# A two-helix minibinder on ADP-ribosyl cyclase/cyclic ADP-ribose hydrolase from *Artemisia annua*

## The starting design and how it sat

The target was ADP-ribosyl cyclase/cyclic ADP-ribose hydrolase from *Artemisia annua*, possibly one domain of it. The binder was a 79-residue minibinder. No laboratory measurement entered this work: structures and binding outcomes alike were computed.

Target sequence: MDPSSSSKRKRDLDPYDELCYKRPKYDVFVNYASEDIGNGFASHLKGALGREGFTICDHNELPKGENKSSELLKAIEDSEIYLVVFSPKYASYKECLDEFVLIMESYAKFKHRKVFPIFYNVERPSDVRNQQGLFFLEAFEGYEKTVDPERVQIWRQALKEAGDKSGLNLKDW

Starting binder sequence: MADEIQEDLEDFLFSKLALFIRIMPRNERDDDDDDDDDDDDELLQLAFEKLQKDLQAAMEQEKKKKKKKKKKKKKKKKK

In silico complex, binder last:
């Protein structure tokens, strides 16, 4: 119960980070499918939030290499708010789904984390929740045949839990 | 031109999202949070639903303006 077990939070931070409670290193971690929305919506979102003074992280900010999985988990656990952008082809990327599971586990593990779904150009949020519709159904029918069933069930349960949360619906964007 | 309108809509969205994030309860001070978290989550949910409604209305108005502009432009080109 010593919240100061990490001593690495003092790099050019503003004074309020030190005077307030120990805060995660990042304000926001953005989970999204780079091939689907990385050159447009996600880039603009990160830029806009950065201009508002938020510290932002995503998987593209992490070093490539053998330690990527541990750096990813660390970055997620060091983030306070999780913006999860569900796009049409989001479920086609197992790395997105694995990253998303880590987010939901961090949300369950730590107090004062928030998960904020954004449904970007999906037909219905329930298609994400229930893995239905053209893209999510097709992806998961394939995974049922090719991926360990326990892993698939973990993905489905995480999507169900996040899909039940209030999120921004940006249909026809 | 269309990219500028889309970027303006996204600027509006992201400014509202930034404000929403700023007012979220974060790193609560030394309190026992037995059941107060549920009440805060409900208020946050309601504020979020209002944000969604306001944003959907703005997006729908902008799409109607785009459709009207396309119809006027198409008629002028035909002449």
């Amino acid at each position: 119960m010593d919240p100061s077990s990490s001593s690495k939070r003092k790099r050019d931070l503003d004074p309020y980070d030190e005077l307030c409670y120990k805060r995660p290193k990042y304000d926001v971690f953005v989970n999204y499918a780079s091939e689907d929305i990385g050159n447009g919506f996600a880039s603009h979102l990160k830029g806009a939030l950065g201009r508002e003074g938020f510290t932002i992280c995503d998987h593209n900010e992490l070093p490539k290499g053998e330690n990527k999985s541990s750096e990813l988990l660390k970055a997620i656990e060091d983030s306070e708010i999780y913006l999860v952008v569900f796009s049409p082809k989001y479920a086609s990327y197992k790395e997105c789904l694995d990253e998303f599971v880590l987010i939901m586990e961090s949300y369950a593990k730590f107090k004062h984390r928030k998960v904020f779904p954004i449904f970007y150009n999906v037909e219905r949020p329930s298609d994400v929740r229930n893995q239905q519709g053209l893209f999510f159904l097709e992806a998961f029918e394939g995974y049922e045949k090719t991926v360990d069933p326990e892993r698939v069930q973990i993905w489905r349960q995480a999507l169900k839990e996040a899909g039940d949360k209030s999120g921004l619906n940006l249909k026809d964007w | 031109m269309a990219d500028e309108i889309q970027e303006d809509l996204e600027d509006f969205l992201f400014s509202k999202l930034a404000l929403f994030i700023r007012i979220m309860p974060r790193n609560e001070r030394d309190d026992d949070d037995d059941d107060d978290d549920d009440d805060d989550d409900e208020l946050l949910q309601l504020a979020f639903e209002k944000l969604q409604k306001d944003l959907q209305a703005a997006m729908e108005q902008e799409k109607k303006k785009k459709k009207k502009k396309k119809k006027k432009k198409k008629k002028k080109k035909k002449k």

The starting binder had two helices joined by an aspartate-rich loop, with a lysine-rich tail. In the model, helix 1 ran along the target's F41, H44, L45, A48 and E52, and its far end approached the target's I81, H112 and K114. Helix 2 lay against the target's strand at L168 and N169. Residues from both helices met the target's W173.

Each step below was compared with the current lead, the best-ranked design at that point.

## The H44 helix and the L168 strand

Step 1 combined four mutations, F14L/D30V/D33E/M59L. The affinity conferred by the set was predicted to equal that of the current lead, so the starting design stayed in place. Binder F14, in helix 1, had packed on the target's F41, H44, L45 and A48; L14 kept the first three, lost A48 and gained W173. In helix 2, M59 had packed on W173, and L59 touched it only lightly. Loop positions 30 and 33 had no steady target contact before or after. Leucine is nonpolar like the residues it replaced, which may be why little changed.

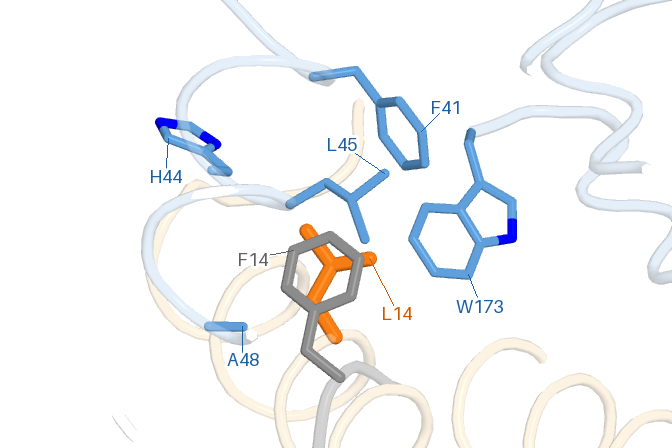
F14L in close-up, with the old side chain in gray, the new one in orange and the target's F41, H44, L45, A48 and W173 in blue. Only one of the repeated predictions is pictured each time, with dashes for its possible hydrogen bonds; the text follows the consensus of the predictions, so the two can differ.

Step 2 made one mutation in helix 2, Q52W. Scored against the target, the variant showed no change in predicted affinity, and the lead was kept. Binder Q52 had packed on the target's L168 and N169, and its side chain had hydrogen-bonded to the backbone of N169. W52 kept the packing but not the hydrogen bond. The larger aromatic surface may have made up for the lost polar contact.

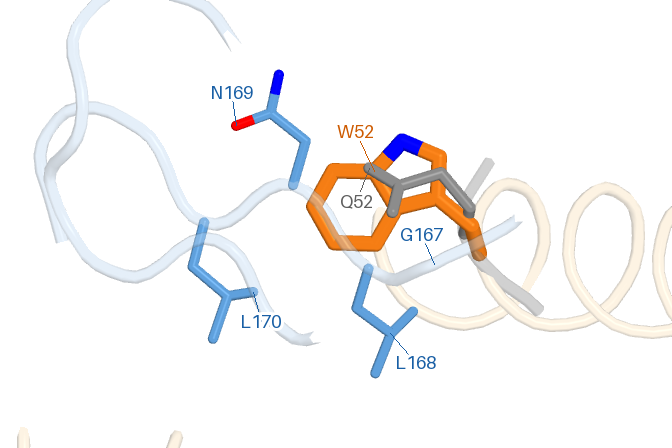
Q52W beside the target's G167, L168, N169 and L170.

## The far end of helix 1 and the loop

Step 3 made the mutation P25L, near the end of helix 1. Modelled in complex with the target, the variant was seemingly a stronger binder, and it became the current lead. Binder P25 had come only marginally near the target's K114, whereas L25 packed on D27, F54, E80 and I81. The added nonpolar contact with F54 and I81 probably helped. It came despite the loss of the salt bridge between binder R26 and target D27, and of the hydrogen bond between binder D11 and target H44.

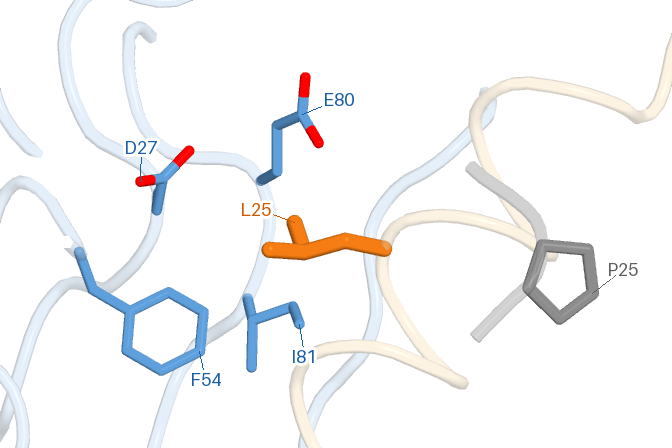
P25L beside the target's D27, F54, E80 and I81, with the earlier binder laid onto the new pose.

Step 4 made the mutation D31A, in the loop. The variant's predicted engagement with the target likely remained steady, and the lead did not change. Binder D31 had packed on the target's H112, and the smaller A31 made only slight contact there. Elsewhere, binder K63 gained a salt bridge with target D172, while binder Q6 lost its packing on W173. These shifts may have offset one another.

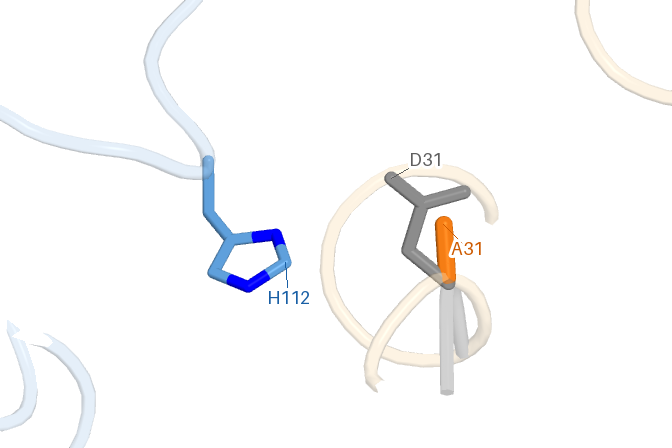
D31A beside the target's H112.

Step 5 paired two mutations in helix 1, R22G/E28W. The variant was scored against the current lead, and its predicted binding was judged worse, so it was dropped. Binder R22 had formed a salt bridge with target E52, hydrogen-bonded to that residue's backbone and packed on F54; G22 kept only a faint contact with F54. W28 lost E28's salt bridge with target K114 but packed on E80, H112, R113 and K114. Losing the arginine side chain is a plausible cause, but the pair was never separated.

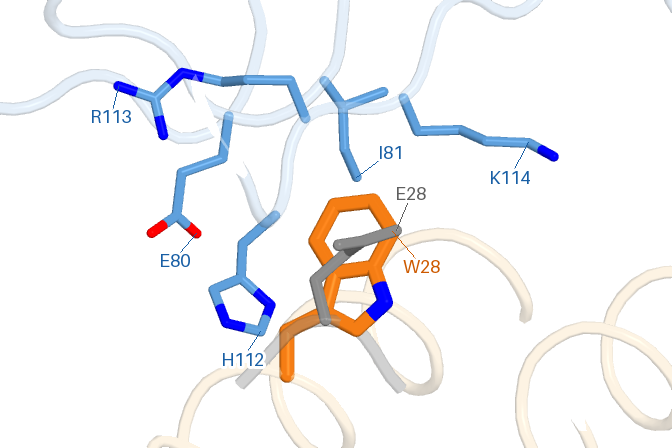
E28W beside the target's E80, I81, H112, R113 and K114.

Step 6 paired S15K/E28M, also in helix 1. The predicted affinity of this variant exceeded that of the current lead, and both mutations were carried forward. Position 15 had no steady target contact with either residue. At position 28, the salt bridge with target K114 was again lost, but M28 packed on E80, I81, R113 and K114. The nonpolar contact with I81 may have contributed, though the pairing leaves the credit open.

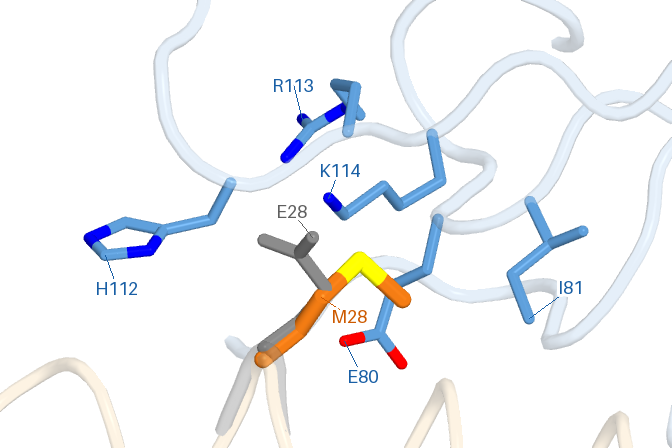
E28M beside the target's E80, I81, H112, R113 and K114.

## Helix 2 and the W173 region

Step 7 made the mutation K63Q, in helix 2. Scored against the target, the variant showed no change in predicted affinity, and K63 was retained. Neither the lysine nor the glutamine made steady contact with the target in these models, which fits the result.

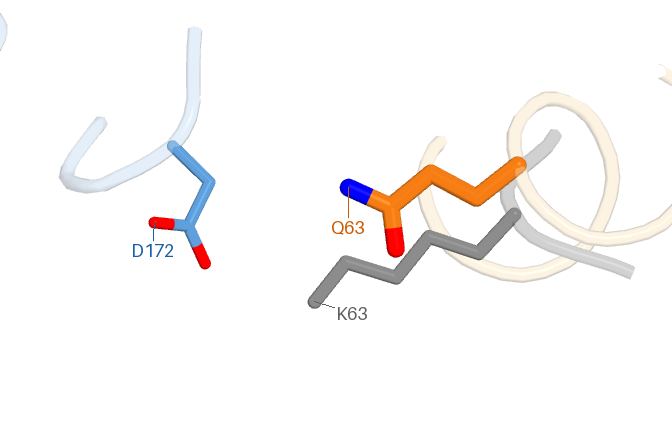
K63Q, drawn with the target's D172.

Step 8 made the mutation L13Q, in helix 1. In its modelled complex, the variant was seemingly no different as a binder, and the lead stood. Binder L13 had packed on the target's F41, L170 and W173; the polar Q13 held none of them steadily. Binder L9 and E10 also lost their packing on W173. In partial exchange, binder L17 gained L45 and L168, and binder K15 packed on E52. Those gains may have balanced the losses.

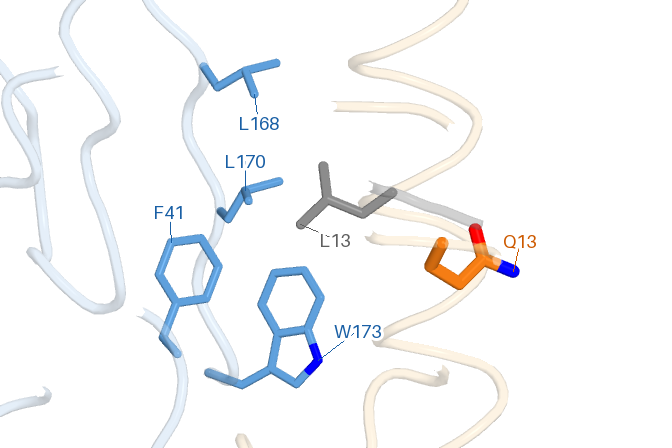
L13Q beside the target's F41, L168, L170 and W173.

Step 9 made the mutation L55V, in helix 2. The variant's predicted engagement with the target likely intensified, and V55 entered the current lead. Both L55 and V55 packed on the target's L168, so the direct contact hardly explains the gain. What changed was nearby: the side chains of binder Q52 and Q56 now hydrogen-bonded to the backbone of N169. The smaller valine may have left more room for them.

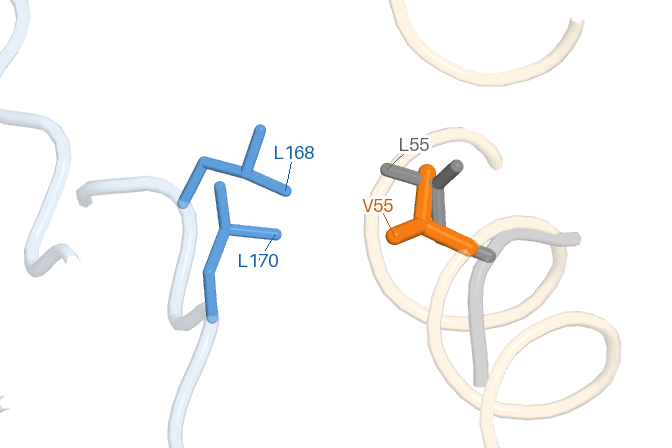
L55V beside the target's L168 and L170.

Step 10 made the mutation M59A, further along helix 2. Scored against the current lead, its predicted binding was judged equivalent, and M59 was kept. Binder M59 had packed on the target's L170 and W173, while A59 only grazed W173. Binder V55 now packed on W173 but left L168, and binder L17 lost F116. The new contact at W173 may have covered for the shortened side chain.

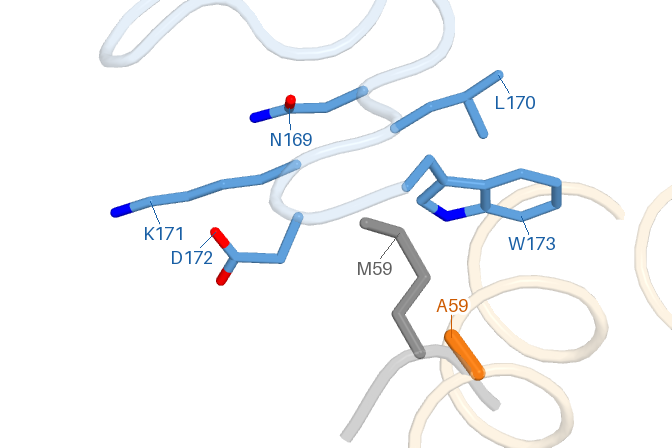
M59A beside the target's N169, L170, K171, D172 and W173.

## Helix 1 from the I81 surface back to W173

Step 11 made the mutation L25I. The variant's predicted affinity equalled that of the current lead, so L25 remained. Binder I25 still packed on the target's D27, F54 and I81, losing only E80. The two side chains are similar in size and both nonpolar, which probably accounts for the tie.

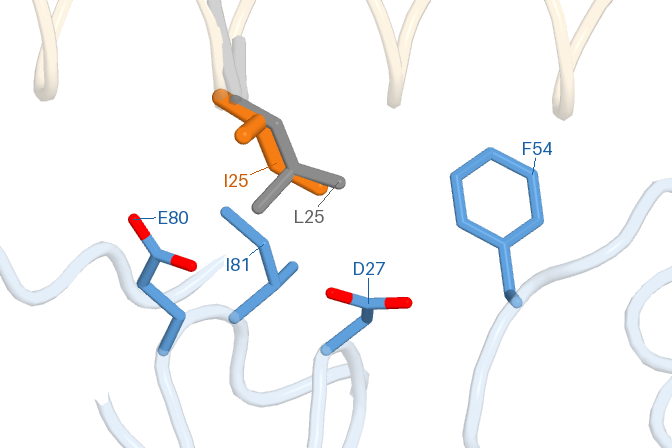
L25I beside the target's D27, F54, E80 and I81.

Step 12 made the mutation M24R. Scored against the target, the variant showed a loss in predicted affinity, and it was not carried forward. Binder M24 had packed on the target's I81 and F116, and R24 kept only I81. Binder M28 also lost I81, R113 and K114. Placing a positive charge close to the target's R113 and K114 was probably unfavorable.

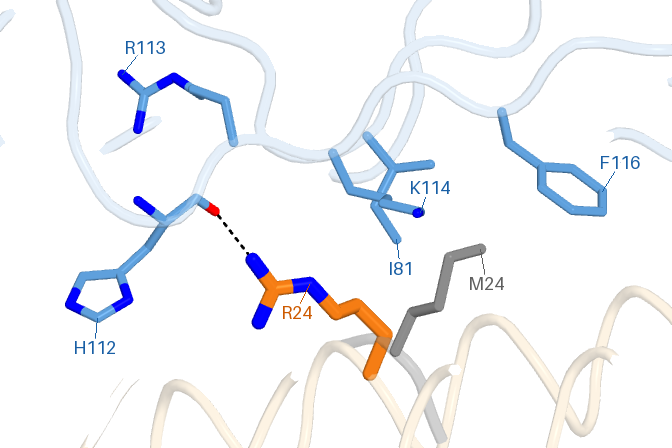
M24R beside the target's I81, H112, R113, K114 and F116.

Step 13 combined I21V/M28V/E62M/K78N. Modelled in complex with the target, the variant was seemingly a stronger binder, and all four mutations were carried forward. Binder V21 kept I21's packing on the target's F54 but lost L49. V28 lost I81, kept E80, H112, R113 and K114, and its backbone gained a hydrogen bond to H112. Positions 62 and 78 had no steady target contact. Binder L51 gained F116, while R22 lost its salt bridge with E52. The contacts at position 28 may have helped, but no single mutation can be credited.

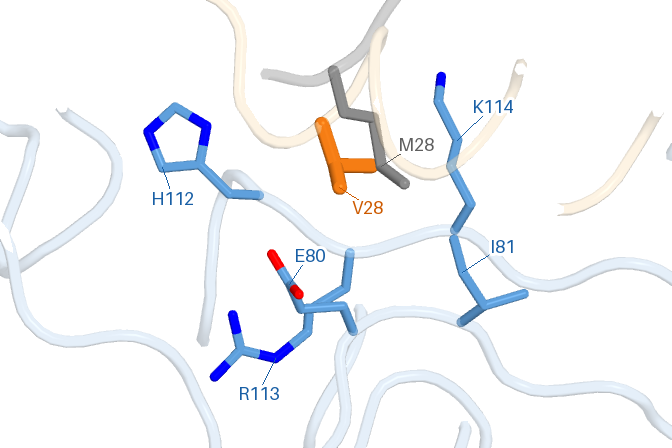
M28V beside the target's E80, I81, H112, R113 and K114.

Step 14 made the mutation V21L. The variant's predicted engagement with the target likely remained steady, and V21 was kept. Binder L21 packed on the target's L49, F54, I81 and L83, where V21 had reached only F54. Meanwhile, binder L17 and L51 both lost F116, and V28 lost R113. The larger side chain's gains may have been cancelled by those losses.

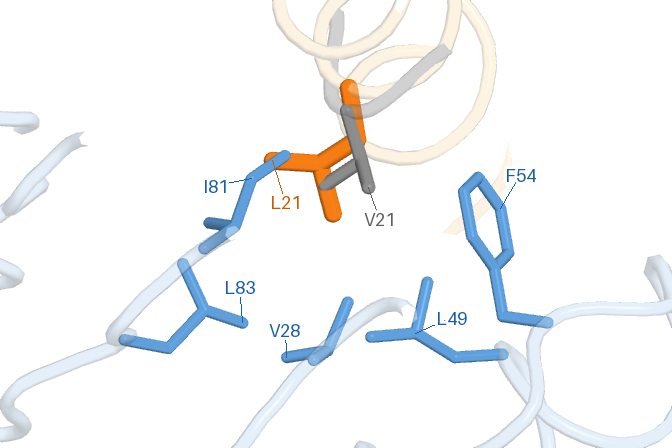
V21L beside the target's V28, L49, F54, I81 and L83.

Step 15 made the mutation L9A, near the start of helix 1. Scored against the current lead, its predicted binding was judged equivalent, and L9 stayed. Both L9 and A9 packed on the target's W173. Binder E10 lost its packing there, and Q56 lost its hydrogen bond to the N169 backbone. The retained contact may explain why so little changed.

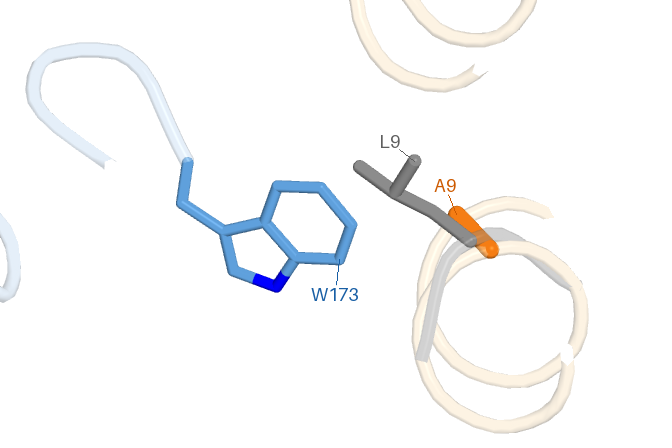
L9A beside the target's W173.

## The final complex and what this target wants

The overall best was the lead set at step 13, which carried P25L, S15K, E28V, L55V, I21V, E62M and K78N relative to the start. It was predicted to bind far better than the starting design.

Final binder sequence: MADEIQEDLEDFLFKKLALFVRIMLRNVRDDDDDDDDDDDDELLQLAFEKLQKDVQAAMEQMKKKKKKKKKKKKKKKNK

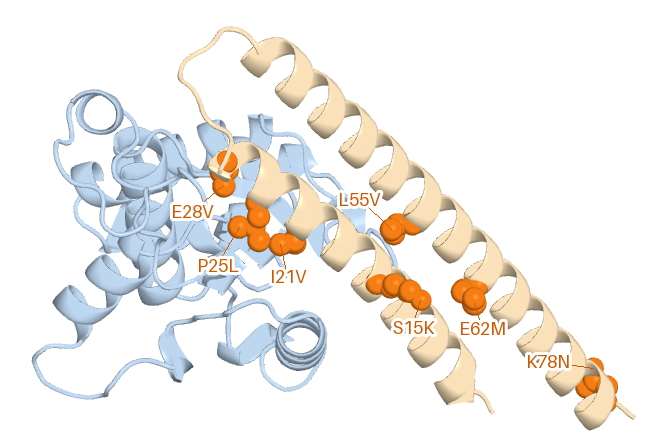
The whole final complex, with the target in pale blue, the binder in pale orange and the side chains that differ from the start as orange spheres.

The predictions favor a helix 1 whose far end presents nonpolar side chains to the target's F54 and I81. Position 25 gave the clearest lesson: leucine ranked above proline, and isoleucine matched leucine. Position 24 favored methionine over arginine, so added positive charge near the target's R113 and K114 is best avoided. At position 28, methionine and then valine appeared in improved designs, but always with other mutations. Keeping R22 by the target's E52 seems prudent, although its removal was tested only alongside E28W.

On helix 2, valine at position 55 was favored over leucine against the target's L168. Glutamines at 52 and 56 can reach the N169 backbone, but losing one of those hydrogen bonds did not by itself predict weaker binding.

Around W173, the surface appeared tolerant. L9A, L13Q and M59A each tied when tried alone, which suggests that several binder residues share this contact. Those ties do not show that all three could be changed together.